# A minibinder interface with an Alteromonadales lipoprotein

The target is a lipoprotein from Alteromonadales, or possibly one domain of it.

Target sequence: MKHLTIVVLTVTLFGCASGQLDLYNAEGKKVGECTAGYDWHPYGVKDSVDWLLNWCAQQAIAQGMEVARVSEPAILQKDYSYPKPTAADYWTKKSSKAAFHANIITETEYGYILADIENQFYLRNVDAQKQLEQGEISEQDYRQLLEESALIFYGD

Starting binder sequence: EDDVRELVAAIRAEARRENPNFSFLEFYQRVEDDDHTYYVLFIFIEDDDGDYFFLALRINANDDDDPFRIINFDDEYDNLEDYTERAVRDRLR

Every effect comes from comparing predicted complexes, so structures and outcomes alike are computed rather than measured.

## The binder's sheet and a nearby loop

Trial 1 applies L25I/F44I to the starting binder, and predicted binding is reduced. Beforehand, Leu25 in the binder's first strand rests against target Tyr38, while Phe44 in its second strand meets target Glu118 and Phe153. The variant cannot be placed reliably on the target, so its contacts are unknown. Isoleucine branches close to the backbone and may fit one or both sites poorly. The starting design remains the current lead.

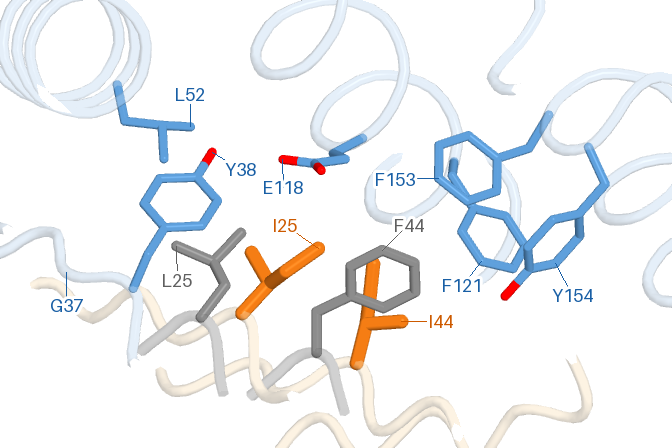
Binder substitutions L25I/F44I near target Tyr38, Glu118 and Phe153, with old side chains in gray, new ones in orange and target residues in blue. Dashes in these pictures mark polar contacts in a single prediction; the text follows the consensus of the predictions, so the two can differ.

Trial 2 makes F73Y in a binder loop and leaves predicted binding essentially unchanged. The phenylalanine touches target Phe121, Asn125 and Leu146, whereas the tyrosine keeps Leu146 and reaches Ala150. The ring appears to exchange one patch of helical surface for another of similar value. The substitution is not retained.

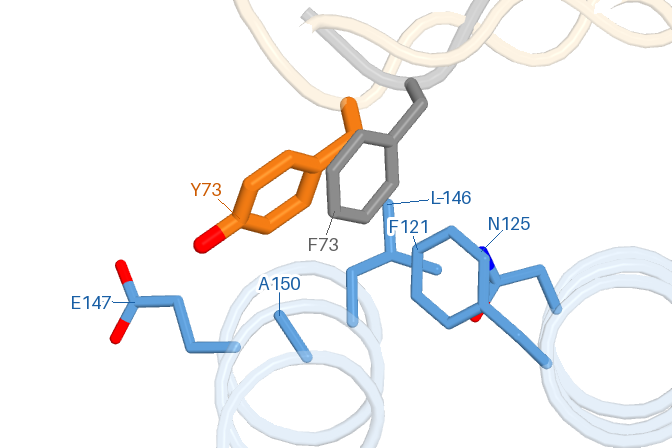
Binder substitution F73Y with target Phe121, Asn125, Leu146 and Ala150.

## The paired strands and their flanks

In trial 3, E26F has a positive predicted effect. Binder Glu26, in the first strand, contributes only a backbone hydrogen bond to target Gly37. Phenylalanine preserves that bond and lays its ring over target Thr35, Ala36 and Gly37. Glycine has no side chain, so it probably leaves room for a flat ring to cover the neighbouring strand. Other contacts shift too, including a new salt bridge from binder Arg69 to target Glu139. This variant becomes the current lead.

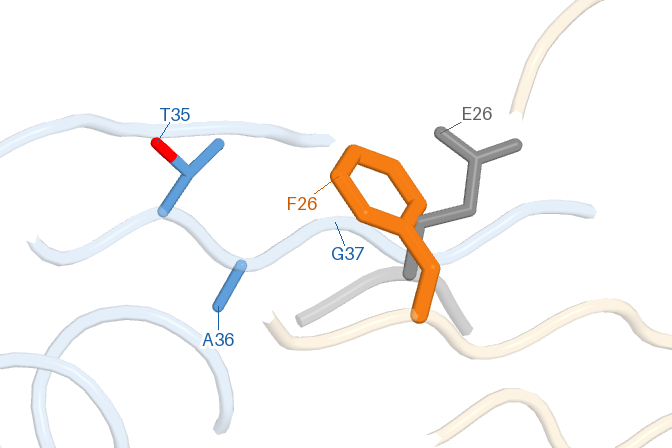
Binder substitution E26F with target Thr35, Ala36 and Gly37.

Trial 4 combines F26Y/I70M, and the predicted effect is negative. Binder Tyr26 covers the same target residues as phenylalanine and keeps the backbone bond. Position 70, in the binder's fourth strand, has no consistent partner on the target before or after. The contacts do not explain the decline, and both substitutions are dropped.

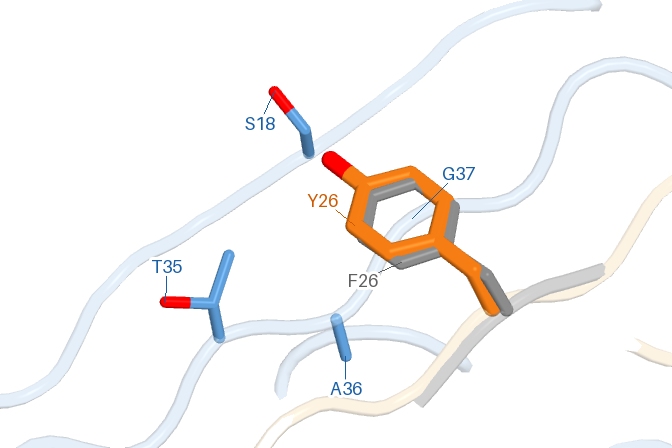
Binder substitution F26Y with target Ser18, Thr35, Ala36 and Gly37.

With F22I/I71V in trial 5, predicted binding is improved. Binder loop residue 22 only grazes target Trp40 in either form. In the fourth strand, Ile71 contacts target Asn125 and Leu146, and the smaller valine keeps just Leu146. Elsewhere, binder Ser23 reaches target His41, and binder Phe27 and Phe42 meet target Leu52. The smaller side chains may let the sheet settle differently, although neither can be credited alone. Both enter the current lead.

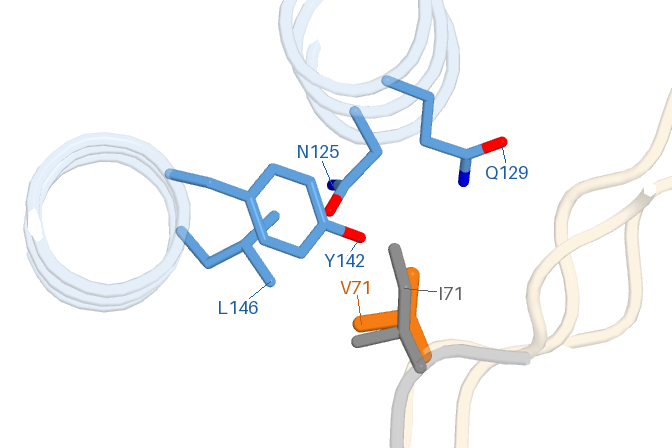
Binder substitution I71V with target Asn125, Gln129, Tyr142 and Leu146.

## Charged contacts and the helical face

Trial 6 introduces L25M/E46Q, which reduces predicted binding. Binder Met25 retains leucine's contacts with target Tyr38 and Glu118 and adds Leu52. In the second strand, however, binder Glu46 forms a salt bridge with target Lys93, which the neutral glutamine scarcely reaches. Losing the charge pair plausibly outweighs the added packing, though the flexible methionine may have its own cost. Neither substitution is kept.

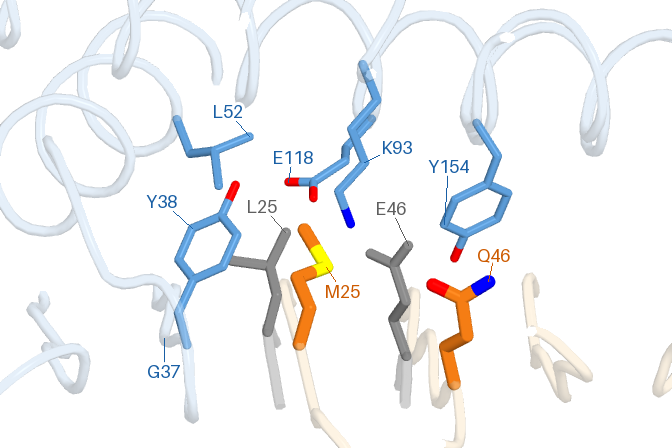
Binder substitutions L25M/E46Q with target Tyr38, Leu52, Lys93 and Glu118.

For R5Y/R30G, in trial 7, the predicted effect is strongly negative. Arg5, in the binder's first helix, hydrogen bonds to target Gln20, while tyrosine leans on target Thr35 instead. Binder Arg30 engages target Glu33 through backbone pairing, side-chain packing and a salt bridge, and glycine preserves only the backbone pairing. Glycine is also a poor strand former, so it may loosen the edge that joins the two proteins. The current lead stands.

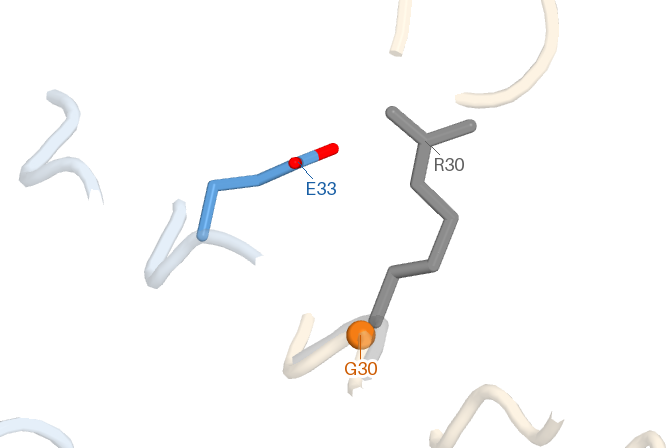
Binder substitution R30G beside target Glu33.

Trial 8 tests R16E/F54Y, and predicted binding is greatly reduced. Arg16, also in the binder's first helix, lies against target Trp40, whereas glutamate puts a negative charge near target Asp39. In the third strand, binder Phe54 contacts target Phe121 and Tyr122, and tyrosine exchanges both for Asn125. Charge repulsion and lost aromatic packing are each credible causes, and the pair is discarded.

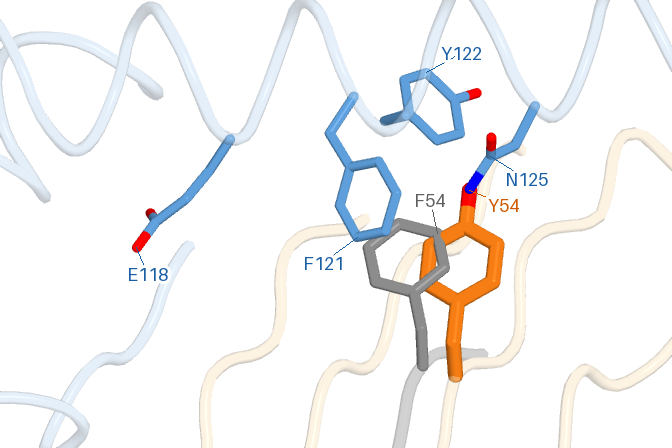
Binder substitution F54Y with target Glu118, Phe121, Tyr122 and Asn125.

R16K/L25N/F26Y/F54T, in trial 9, has a large negative predicted effect. Polar contacts appear: binder Lys16 forms a salt bridge with target Asp39, and binder Asn25 hydrogen bonds to target Glu118 while staying against Tyr38. Meanwhile, binder Tyr26 loses target Thr35, and binder Thr54 leaves target Tyr122 and only skims Phe121 and Asn125. Polar groups must shed water to pair, so the new bonds may repay little of the lost nonpolar packing. None of these substitutions is carried forward.

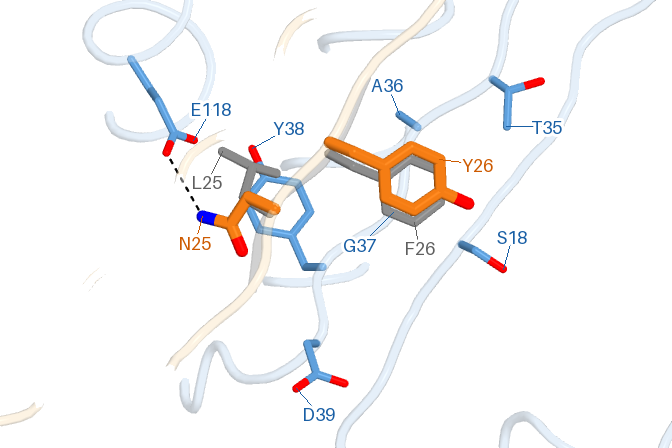
Binder substitutions F26Y/L25N with target Thr35, Gly37, Tyr38 and Glu118.

Trial 10 makes E46H/V71I, and predicted binding is sharply reduced. Histidine at binder position 46 gives up the salt bridge to target Lys93 and finds no lasting replacement. The restored binder Ile71 meets target Val126 and Gln129 instead of Leu146, and binder Leu25 loses target Tyr38. Together with trial 6, this suggests that the carboxylate at position 46 matters, although the reversal at position 71 may contribute. The current lead keeps Glu46 and Val71.

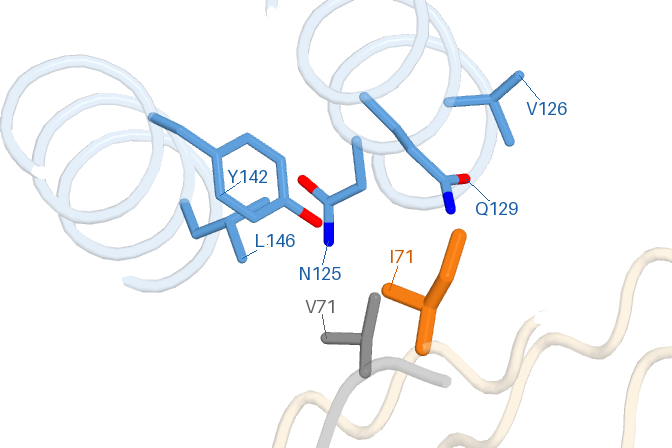
Binder substitution V71I with target Val126, Gln129 and Leu146.

## Loops at the rim

In trial 11, D2F/D74S improves predicted binding. Binder Asp2 sits near target Glu33, a like charge, and the phenylalanine that replaces it makes no persistent target contact. Binder loop position 74 makes none in either form. Binder Glu46 gains a hydrogen bond to target Tyr154, and binder Arg69 a salt bridge to target Glu133, while some packing on target Leu52 and Tyr122 is lost. Relief of repulsion is a reasonable inference, since both substitutions remove negative charge. Both join the current lead.

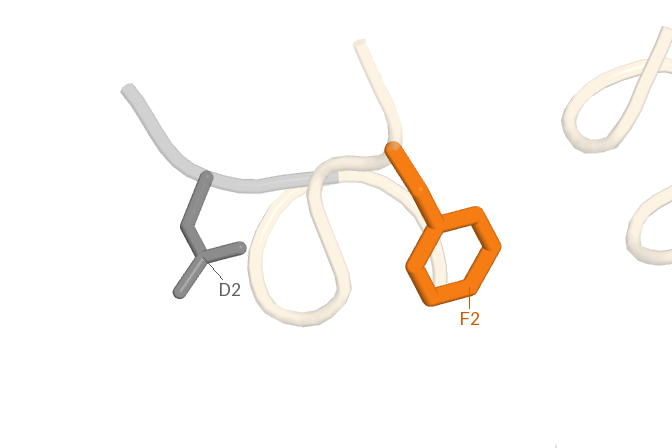
Binder substitution D2F, with the old binder overlaid on the new pose and no target residue near enough to draw.

## Packing across the sheet

Trial 12 brings together R16K/F26Y/Q29I/F54I, with a negative predicted effect. Binder Lys16 keeps the salt bridge that arginine now makes to target Asp39. In the first strand, binder Ile29 retains target Cys56 and trades Leu23 for Cys34 and Ala60. Binder Tyr26 again loses target Thr35, and binder Ile54 holds target Phe121 but not Tyr122. These last losses echo trial 9 and may explain the result, though neither is isolated. The set is dropped.

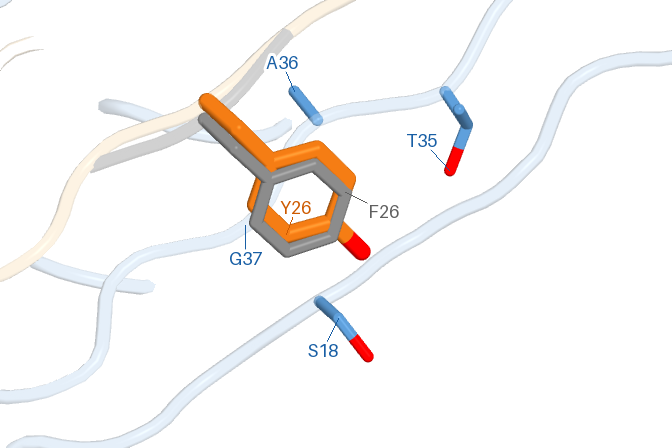
Binder substitution F26Y alongside target Ser18, Thr35, Ala36 and Gly37.

Trial 13 applies V31L/F42Q/F54L/E85R, and predicted binding is improved. The substituted positions keep their partners: binder Leu31 touches target Met65, binder Gln42 lies against target Tyr122, and binder Leu54 spans target Phe121 and Tyr122. Position 85, in the binder's second helix, has no regular target contact. Nearby, binder Phe44 gains target Glu118, and binder Ala56 gains target Tyr122. A subtly better fit or a less negative binder could account for the gain, but the shares cannot be separated. All four substitutions pass into the current lead.

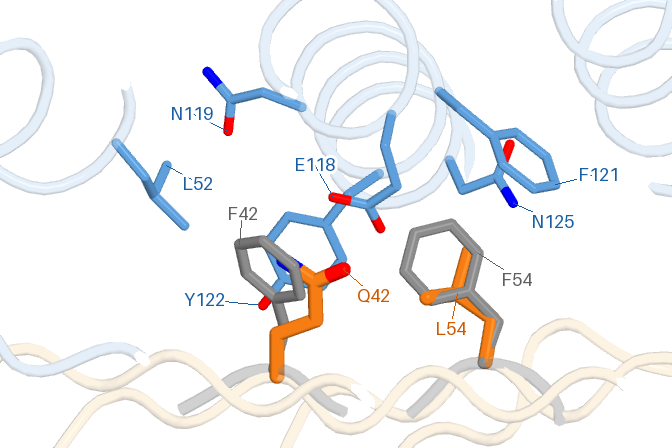
Binder substitutions F54L/F42Q with target Glu118, Asn119, Phe121 and Tyr122.

With F27I/F44Y in trial 14, the predicted effect is about neutral. Binder Ile27 keeps phenylalanine's contacts with target Trp55 and Cys56 and adds Ala36 and Leu52. Binder Tyr44 retains target Glu118 and Phe153, loses Phe121 and hydrogen bonds to Tyr154, while binder Glu46 loses its own bond to that residue. Gains and losses may simply cancel, and the current lead stays as it is.

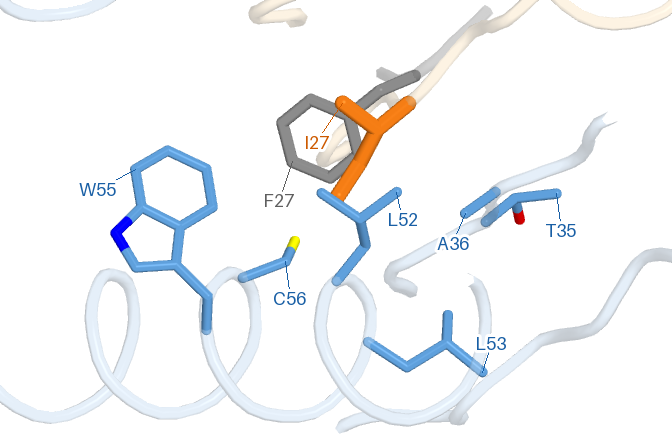
Binder substitution F27I with target Ala36, Leu52, Trp55 and Cys56.

Trial 15 introduces L41K/F44W/L54T/R69Y, and predicted binding is greatly reduced. Binder Lys41 reaches target Trp55 and Tyr122, where leucine only brushes the latter. The bulky binder Trp44 keeps target Glu118 but moves from Phe121 and Phe153 to Lys93 and Tyr154, and binder Glu46 loses its hold on that tyrosine. Binder Thr54 loses target Tyr122, and binder Tyr69 replaces the salt bridge to target Glu133 with hydrogen bonds to Gln129 and Glu133. Crowding at position 44, underfilling at 54 and the lost charge pair could all contribute. The variant is set aside.

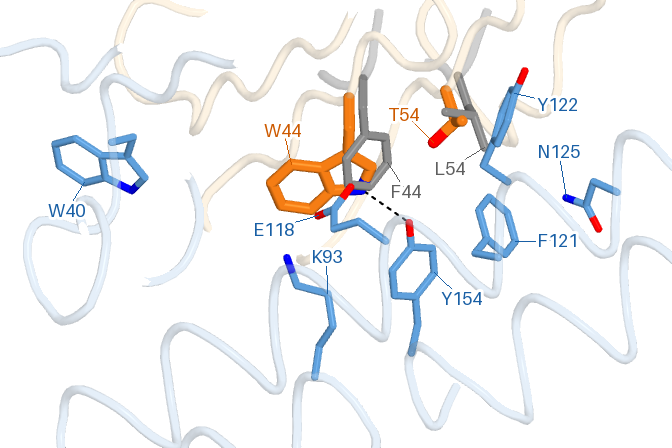
Binder substitutions F44W/L54T with target Lys93, Glu118, Phe121, Tyr122 and Tyr154.

## The interface as a whole

The best design overall comes from trial 13 and carries D2F/F22I/E26F/V31L/F42Q/F54L/I71V/D74S/E85R. Its predicted binding is greatly improved over the start, and its interface is modelled with confidence.

Final binder sequence: EFDVRELVAAIRAEARRENPNISFLFFYQRLEDDDHTYYVLQIFIEDDDGDYFLLALRINANDDDDPFRIVNFSDEYDNLEDYTRRAVRDRLR

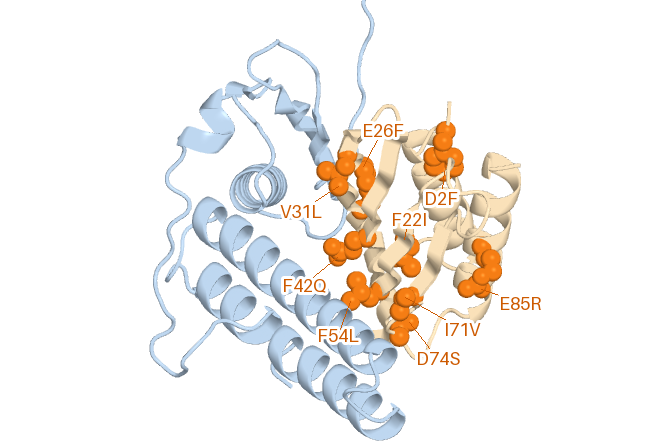
The final complex, with the target in pale blue, the binder in pale orange and side chains that differ from the start as orange spheres.

The predictions favor a binder whose first strand extends the target's sheet, with backbone bonds from binder positions 24, 26, 28, 30 and 32 to target Asp39, Gly37, Thr35, Glu33 and Val31. Phenylalanine at binder position 26 is the only gain traced to a single substitution. Along the same strand, nonpolar Leu25, Phe27 and Leu31 cover target Tyr38, Trp55 and Met65, respectively.

Against the target's helices, the favored binder has a phenylalanine-sized ring at position 44 and a leucine or phenylalanine at 54 that reaches both target Phe121 and Tyr122. Valine at binder position 71 and either phenylalanine or tyrosine at 73 complete this face. Around it, binder Arg16, Arg30, Glu46 and Arg69 pair with target Asp39, Glu33, Lys93 and Glu133.

The warnings are less certain because they come from combined substitutions. The predictions disfavor binders with acidic side chains near target Glu33 or Asp39, glycine at position 30, tyrosine at 26, or replacements for Leu25 and Glu46. They also disfavor those with isoleucine or tryptophan at 44, or tyrosine, threonine or isoleucine at 54. Overall, they favor an intact paired strand, closely fitted nonpolar side chains and complementary charges at the rim.